# Changing a minibinder against a Balneolales four helix bundle protein

The target was a four helix bundle protein from Balneolales, or possibly one domain of it.

Target sequence: MTNDDGIVPSSFLYISTMPFKFEKLEVWQLSIDLSAKVYSLIENMPKSEQFNLSSQIRRAVTSISLNIAEGSTGQSDPEQTRFIGYAHRSLMEVVACLMLMKDRNYLDQSSYDNLYADTEKLSAKLLAMKNYLRRNSSVSEEGESYNFEDESDIGQ

Starting binder: MTRRERRRRVRELILELAAVADDPRAFRRVLRELGAVARGDPQYTALARFFALQLGASEEEVDEVFG

A model of the two together, with the target as the first chain:
Amino acid sequence: MTNDDGIVPSSFLYISTMPFKFEKLEVWQLSIDLSAKVYSLIENMPKSEQFNLSSQIRRAVTSISLNIAEGSTGQSDPEQTRFIGYAHRSLMEVVACLMLMKDRNYLDQSSYDNLYADTEKLSAKLLAMKNYLRRNSSVSEEGESYNFEDESDIGQ
Amino acid sequence: MTRRERRRRVRELILELAAVADDPRAFRRVLRELGAVARGDPQYTALARFFALQLGASEEEVDEVFG
Repeated sequence: MTNDDGIVPSSFLYISTMPFKFEKLEVWQLSIDLSAKVYSLIENMPKSEQFNLSSQIRRAVTSISLNIAEGSTGQSDPEQTRFIGYAHRSLMEVVACLMLMKDRNYLDQSSYDNLYADTEKLSAKLLAMKNYLRRNSSVSEEGESYNFEDESDIGQ
Repeated sequence: MTRRERRRRVRELILELAAVADDPRAFRRVLRELGAVARGDPQYTALARFFALQLGASEEEVDEVFG
């Protein structure tokens, strides 16, 4: 919320300086929604899982959103395709963790079914986006992957 | 540090922050390193701030580290 007093709190400046291309992507919005649900779920897990399953799913669900964002930030279509693939792999890790949580009775069947449906929707959207980016490329698979990655590794 | 090296390091630190979110000492330590690495690139500073808040950092902590 912008105040008319002419002073914008740091958090509002942070929010207003993040008008990135990826913010409008459905896959981004779905991934943030999924992350919020997972973070809330972890609050109810036993402390014995703190450095195990809770840590693992938190890292995996965060990785989905991060890969989507990184792929959209100044990347060529071949590199964005790679990051969308990474996001999908991280999503599969989230699914595996949810299945283990259900098996260990940390998550009832109804909550599991709802979260699983969310992961299925996101998976379909990520795969559709990946396929679109590959078809929209004007270069061969070999040329796309090899040239772009070599340039990205040059450091100072 | 190159922009590509900074991007990779910021990504690694955000994921580490997620992994240790339930450990206050480790979280604060990783958060400080994340701020130091992200500094100098407004886009990656904004991204790092966003994920730090998502993972439980207070706005005061984020302002201190990234400001």

All structures and binding outcomes here were predicted by a model, and none was measured.

## 1. R11L and L15R

On binder helix 1, R11 touched target L66 and formed a salt bridge with E70, while L15 lay against target R59, T62, S63 and L66. This mutant's predicted engagement faded sharply, and it had no reliable pose. Giving up a charge pair and a hydrophobic contact together was probably too costly.

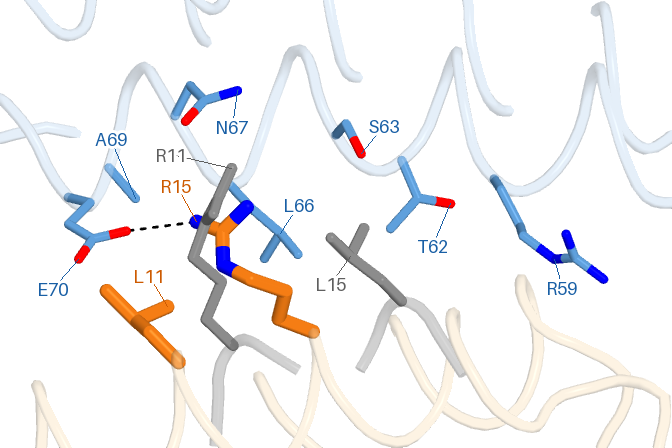
R11L and L15R near target R59, L66 and E70, with old side chains gray, new ones orange and target residues blue. Here and below, any dashes link polar atoms that lie close in one sampled model; a bond that most other predictions lack is treated as absent in the text.

## 2. A19N and F51V

The backbone of binder A19 hydrogen-bonded to target S55, and F51, on helix 3, sat among target W28, T62, S65 and L66. The prediction was strongly unfavorable. No convincing complex emerged, perhaps because valine could not fill the ring's space, though A19N may have contributed.

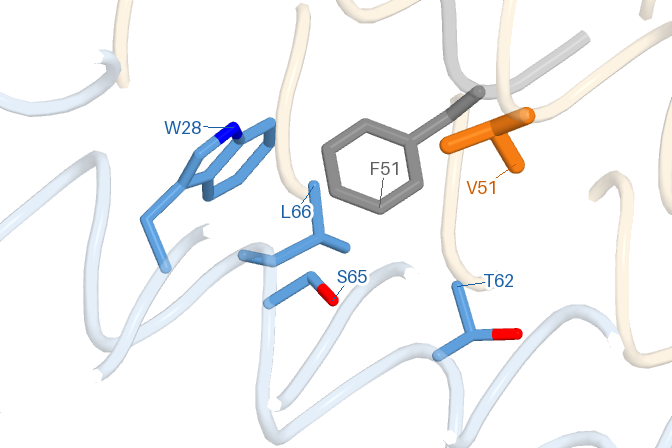
F51V among target W28, T62, S65 and L66.

## 3. Q43D and F50D

On helix 3, Q43 touched target F20, and F50 met target M18, W28 and I32. With both changed, the modelled complex seemed far more loosely bound. Its placement became uncertain, plausibly because aspartates are costly to bury against nonpolar side chains.

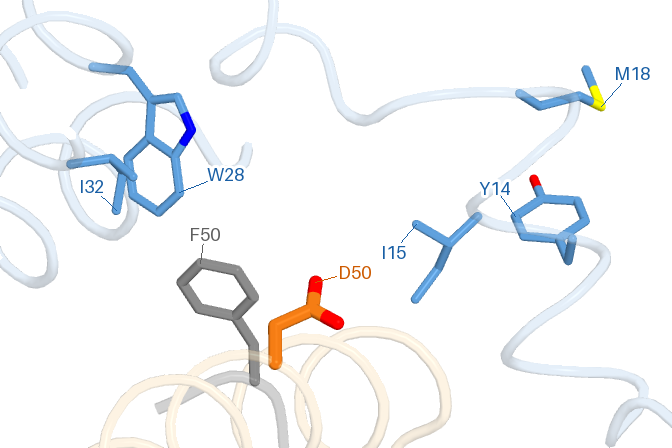
F50D near target M18, W28 and I32.

## 4. L15V and T45I

Binder L15 covered the target patch from R59 to L66, whereas T45, on helix 3, had no lasting contact. Predicted engagement dropped steeply, leaving no dependable pose. Valine is shorter than leucine and less suited to helices, which may have mattered, but neither change was tested alone.

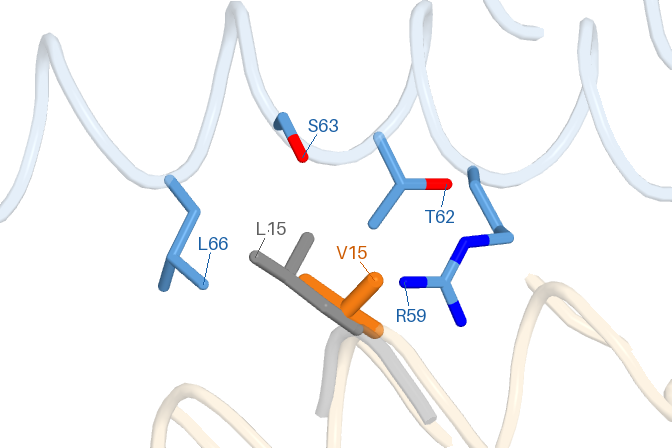
L15V beside target R59, T62, S63 and L66.

## 5. L15E

The same leucine, against target R59, T62, S63 and L66, became glutamate. The prediction was favorable, and this became the working design. E15 lost target T62 but kept the other contacts and hydrogen-bonded to S63. Its negative charge may also have suited the nearby target R59.

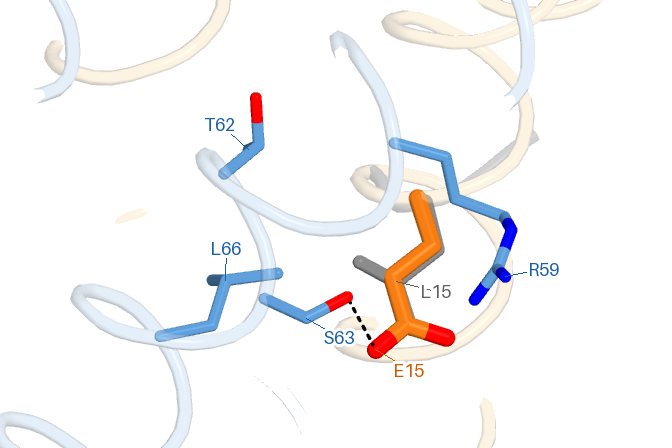
L15E beside target R59, T62, S63 and L66.

## 6. A18L

A18, on helix 1, nestled against target R58 and T62, with its backbone hydrogen-bonded to R58. With leucine, predicted binding was much looser. The binder could not be placed reliably, suggesting little room for more than a methyl group.

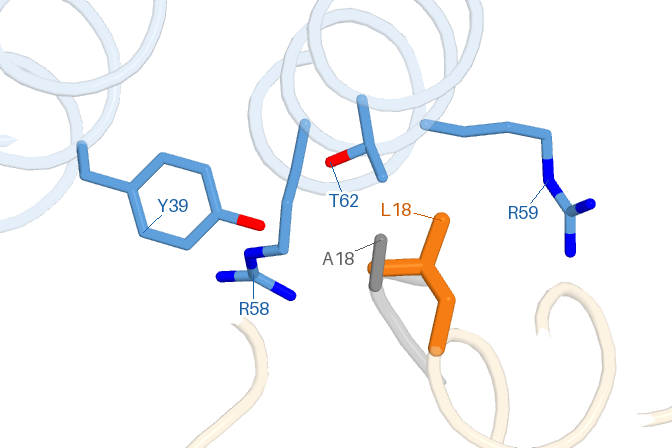
A18L near target Y39, R58, R59 and T62.

## 7. A19V and Q43E

Binder A19 held target S55 through a backbone hydrogen bond, and Q43 only grazed target F20 and T73. Engagement was predicted to strengthen, so both changes joined the working design. V19 kept the bond and reached target R59, while E43 settled against target T73. These additions may have outweighed the packing lost between binder R7 and target E70, and between binder E15 and target S63.

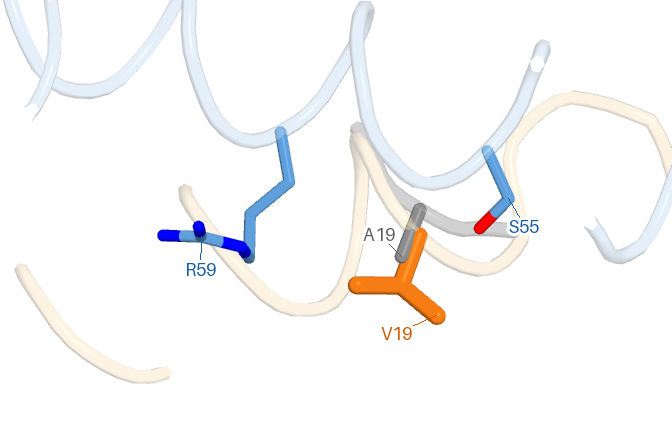
A19V beside target S55 and R59.

## 8. A46E

A46, on helix 3, rested against target F20. The change had essentially no predicted effect and was not kept. Glutamate still touched F20, possibly with its charged tip left in water.

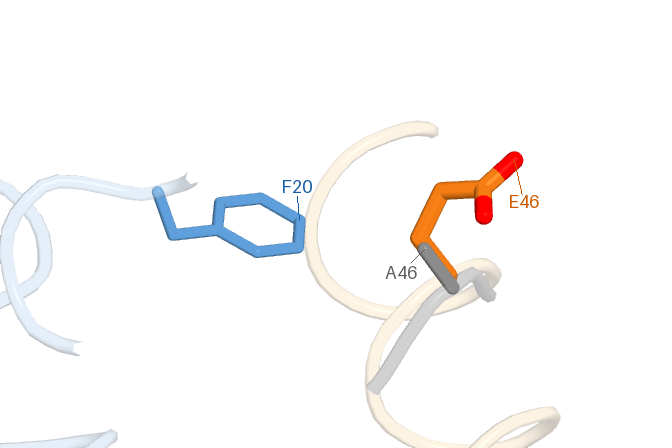
A46E beside target F20.

## 9. L53Q and E59M

L53, on helix 3, had no persistent contact, and E59, on helix 4, just brushed target S11. The modelled complex seemed about as tightly bound, and the working design stayed. Neither new residue held a contact, consistent with peripheral positions.

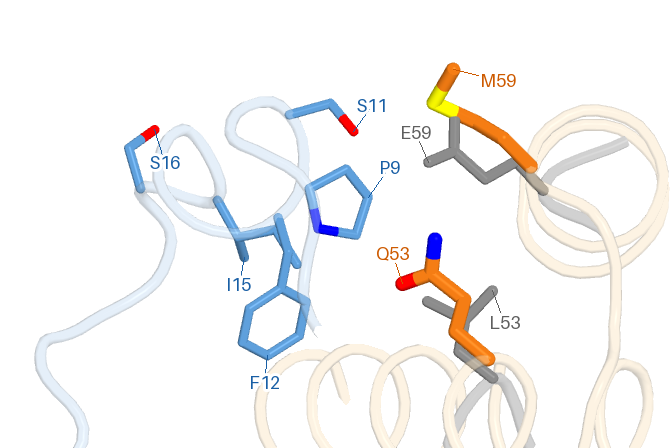
L53Q and E59M near target S11, F12 and I15.

## 10. D22G and F50L

Binder loop residue D22 touched target Q50, bonded to it through the backbone and paired with target R58. Binder F50 lay against target W28 and I32. Predicted engagement weakened greatly. The pose shifted, G22 kept only the backbone bond, and L50 met target Y14 and W28. Losing the salt bridge, the aromatic ring or both could explain this.

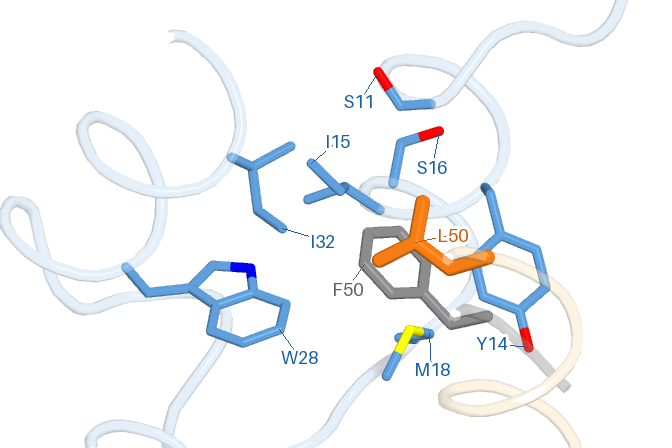
F50L near target Y14, W28 and I32.

## 11. E15L

Binder E15, which hydrogen-bonded to target S63 and touched L66, reverted to leucine. The prediction was unfavorable. Leucine recovered its broader packing, but the S63 bond went, as did the bond from binder V19 to target S55. Those polar contacts were apparently worth more.

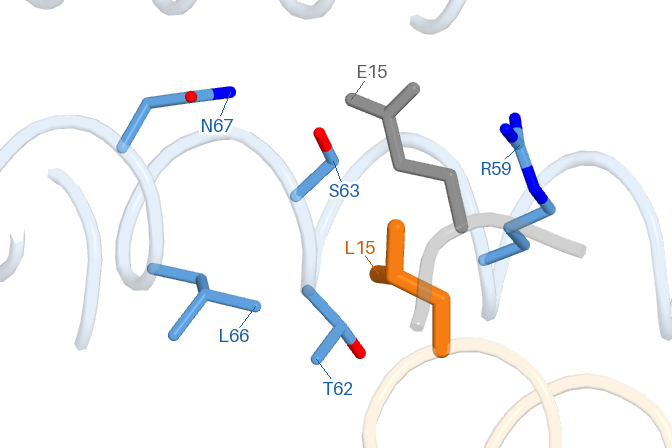
E15L beside target R59, T62, S63 and L66.

## 12. A18N

Binder A18 now fitted against target R58, R59 and T62. With asparagine, the complex was expected to be far looser. No trustworthy pose remained, and since polar asparagine fared like nonpolar leucine, size was the likely problem.

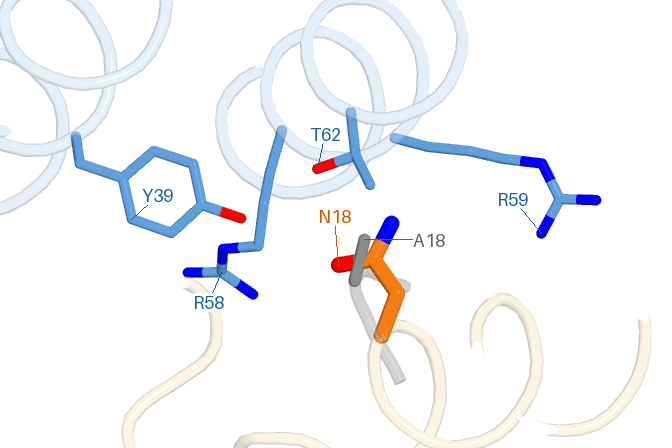
A18N near target Y39, R58, R59 and T62.

## 13. F51T

Binder F51 filled the space between target W28, T62, S65 and L66. Computed engagement fell heavily. Threonine only skimmed T62 and L66, and although binder L47 picked up target L66 and binder R7 bonded to target T73, neither seemed able to replace the ring.

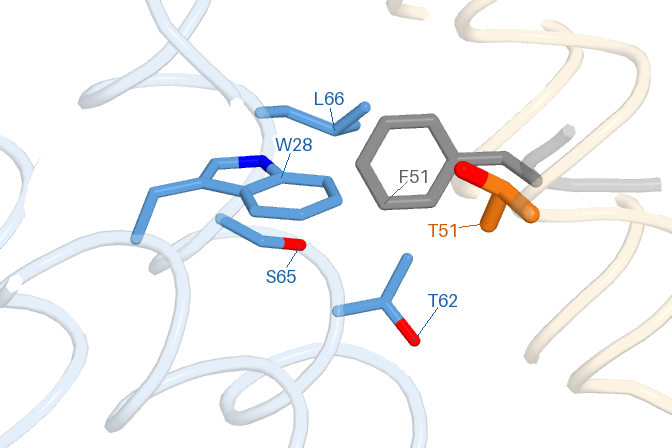
F51T among target W28, T62, S65 and L66.

## 14. A18Q and E59N

Binder A18 sat close against target R58, R59 and T62, while E59 hardly reached target S11. The pair was predicted to be very unfavorable, with no clear placement. Given the other A18 mutants, crowding there was the likelier cause.

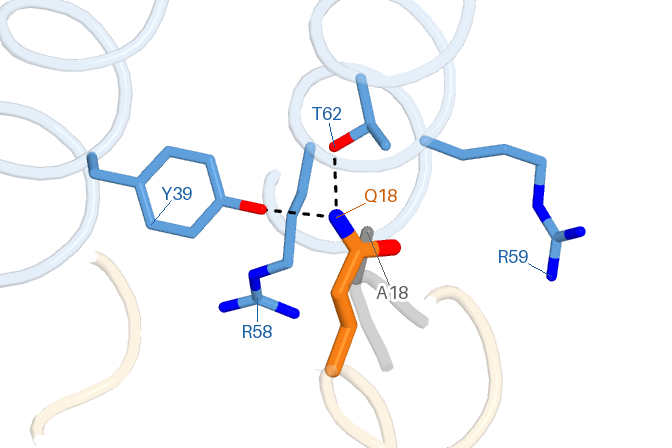
A18Q near target Y39, R58, R59 and T62.

## 15. V19H and L47Y

Binder V19 contacted target S55 and R59, and L47, on helix 3, lightly touched target M18, F22, L66 and A69. With these changes, modelled binding seemed much looser. The pose was unresolved, and either larger side chain might have held the surfaces apart.

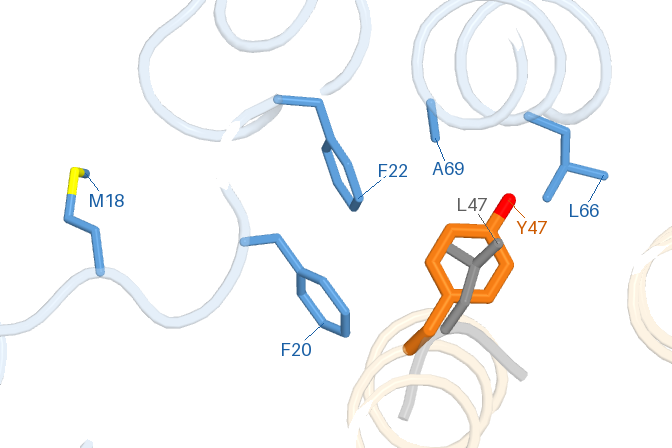
L47Y among target M18, F20, F22, L66 and A69.

## 16. E15R and V19A

Binder E15 bonded to target S63 and touched L66, while V19 bonded to target S55 and leaned on R59. Predicted engagement declined sharply. R15 hydrogen-bonded to target S63 and N67, but A19 no longer reached R59, and binder R11 and E43 lost target L66 and T73, respectively. Lost packing or a positive charge near target R59 may have outweighed the added bond.

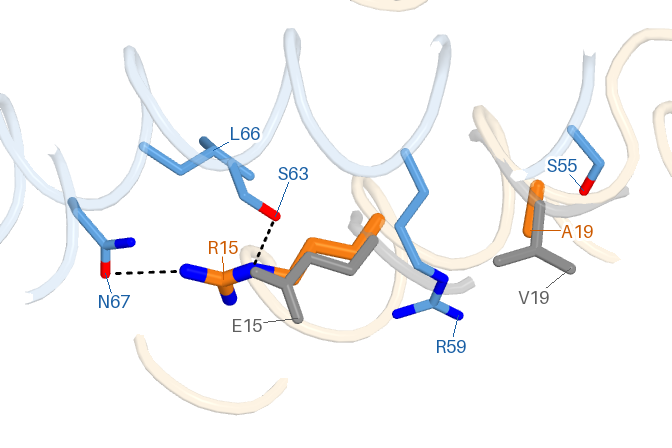
E15R and V19A near target S55, R59, S63 and N67.

## 17. E43A

Binder E43 rested on target T73. Trimming it was predicted to be unfavorable. Alanine touched target F20 instead, apparently a poor substitute for the longer, polar side chain's contact.

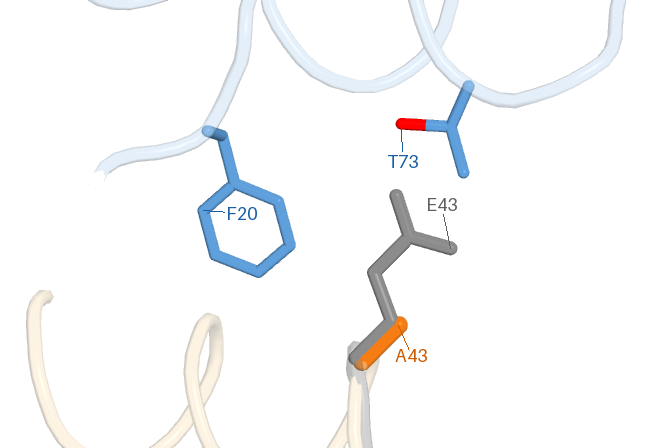
E43A near target F20 and T73.

## 18. E15L and Y44R

Binder E15 contacted target S63 and L66. Y44, on helix 3, hydrogen-bonded to target E70 and lay against E70 and T73. With both changes, the modelled complex seemed more tightly bound and became the working design. L15 regained its broad packing, and binder R44 and R7 both formed salt bridges with target E70. Since E15L alone had been worse in this same background, the gain pointed to Y44R, probably through charge pairing.

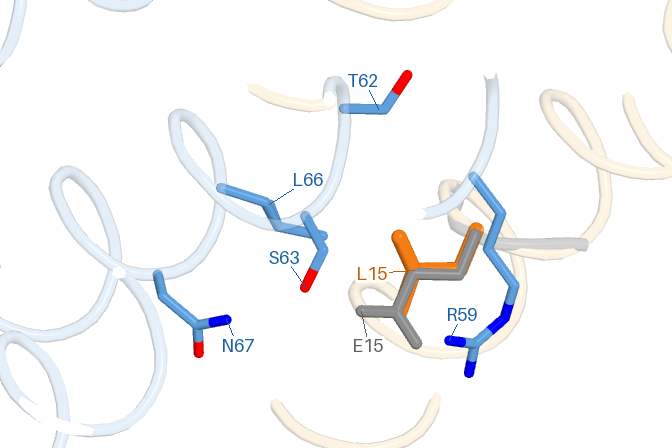
E15L beside target R59, T62, S63 and L66.

## 19. A57E

A57, in a binder loop, made no regular contact with the target. This mutant's predicted engagement faded sharply. Glutamate made no regular contact either, so the contacts did not explain the result.

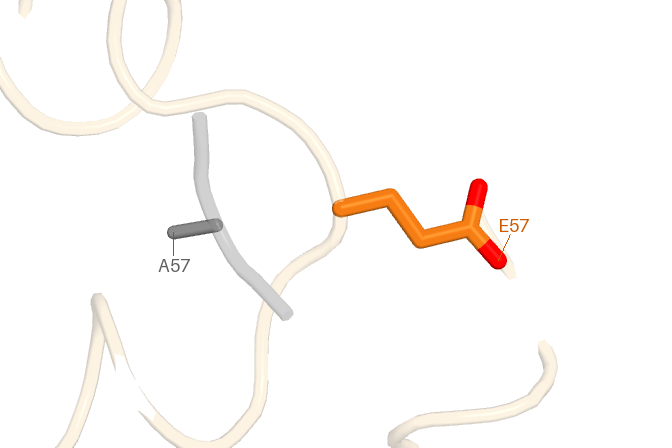
A57E, with the old binder laid onto the new pose and no target residue close enough to draw.

## What the predictions favored

The best design was mutant 18, which carried A19V, Q43E and Y44R and was predicted to bind far better than the start, with a confidently modelled interface.

Final binder: MTRRERRRRVRELILELAVVADDPRAFRRVLRELGAVARGDPERTALARFFALQLGASEEEVDEVFG

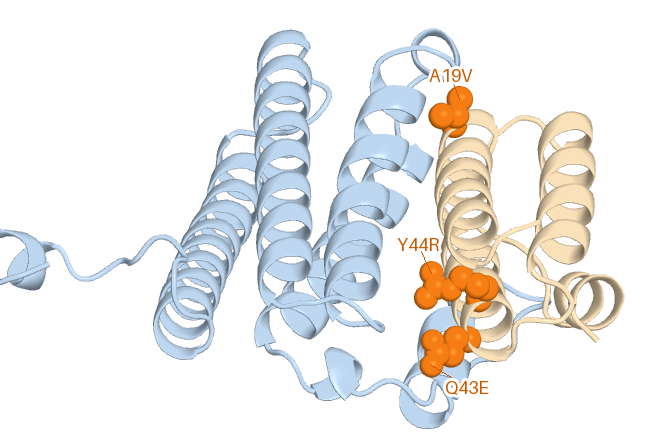
The final complex, with the target pale blue, the binder pale orange and side chains that differ from the start as orange spheres.

The predictions favored aromatic rings at binder positions 50 and 51, covering the target's nonpolar surface around W28, I32 and L66. The evidence was clearest for F51, which was changed alone. Binder position 18 needed to stay small, with alanine against target R58 and T62. At position 15, glutamate beat leucine in direct comparisons, though it was never tried alongside R44.

Around that core, the best design paired binder R7 and R44 with target E70, and binder D22 with target R58. Valine at 19 and glutamate at 43 were favored together, and E43 also outperformed alanine. Binder positions 46, 53 and 59 tolerated the changes tried.

The predictions argued against enlarging binder A18, shrinking F51 or putting glutamate at 57. On the weaker evidence of paired changes, they also disfavored replacing F50, placing arginine or valine at 15, and adding bulky rings at 19 and 47.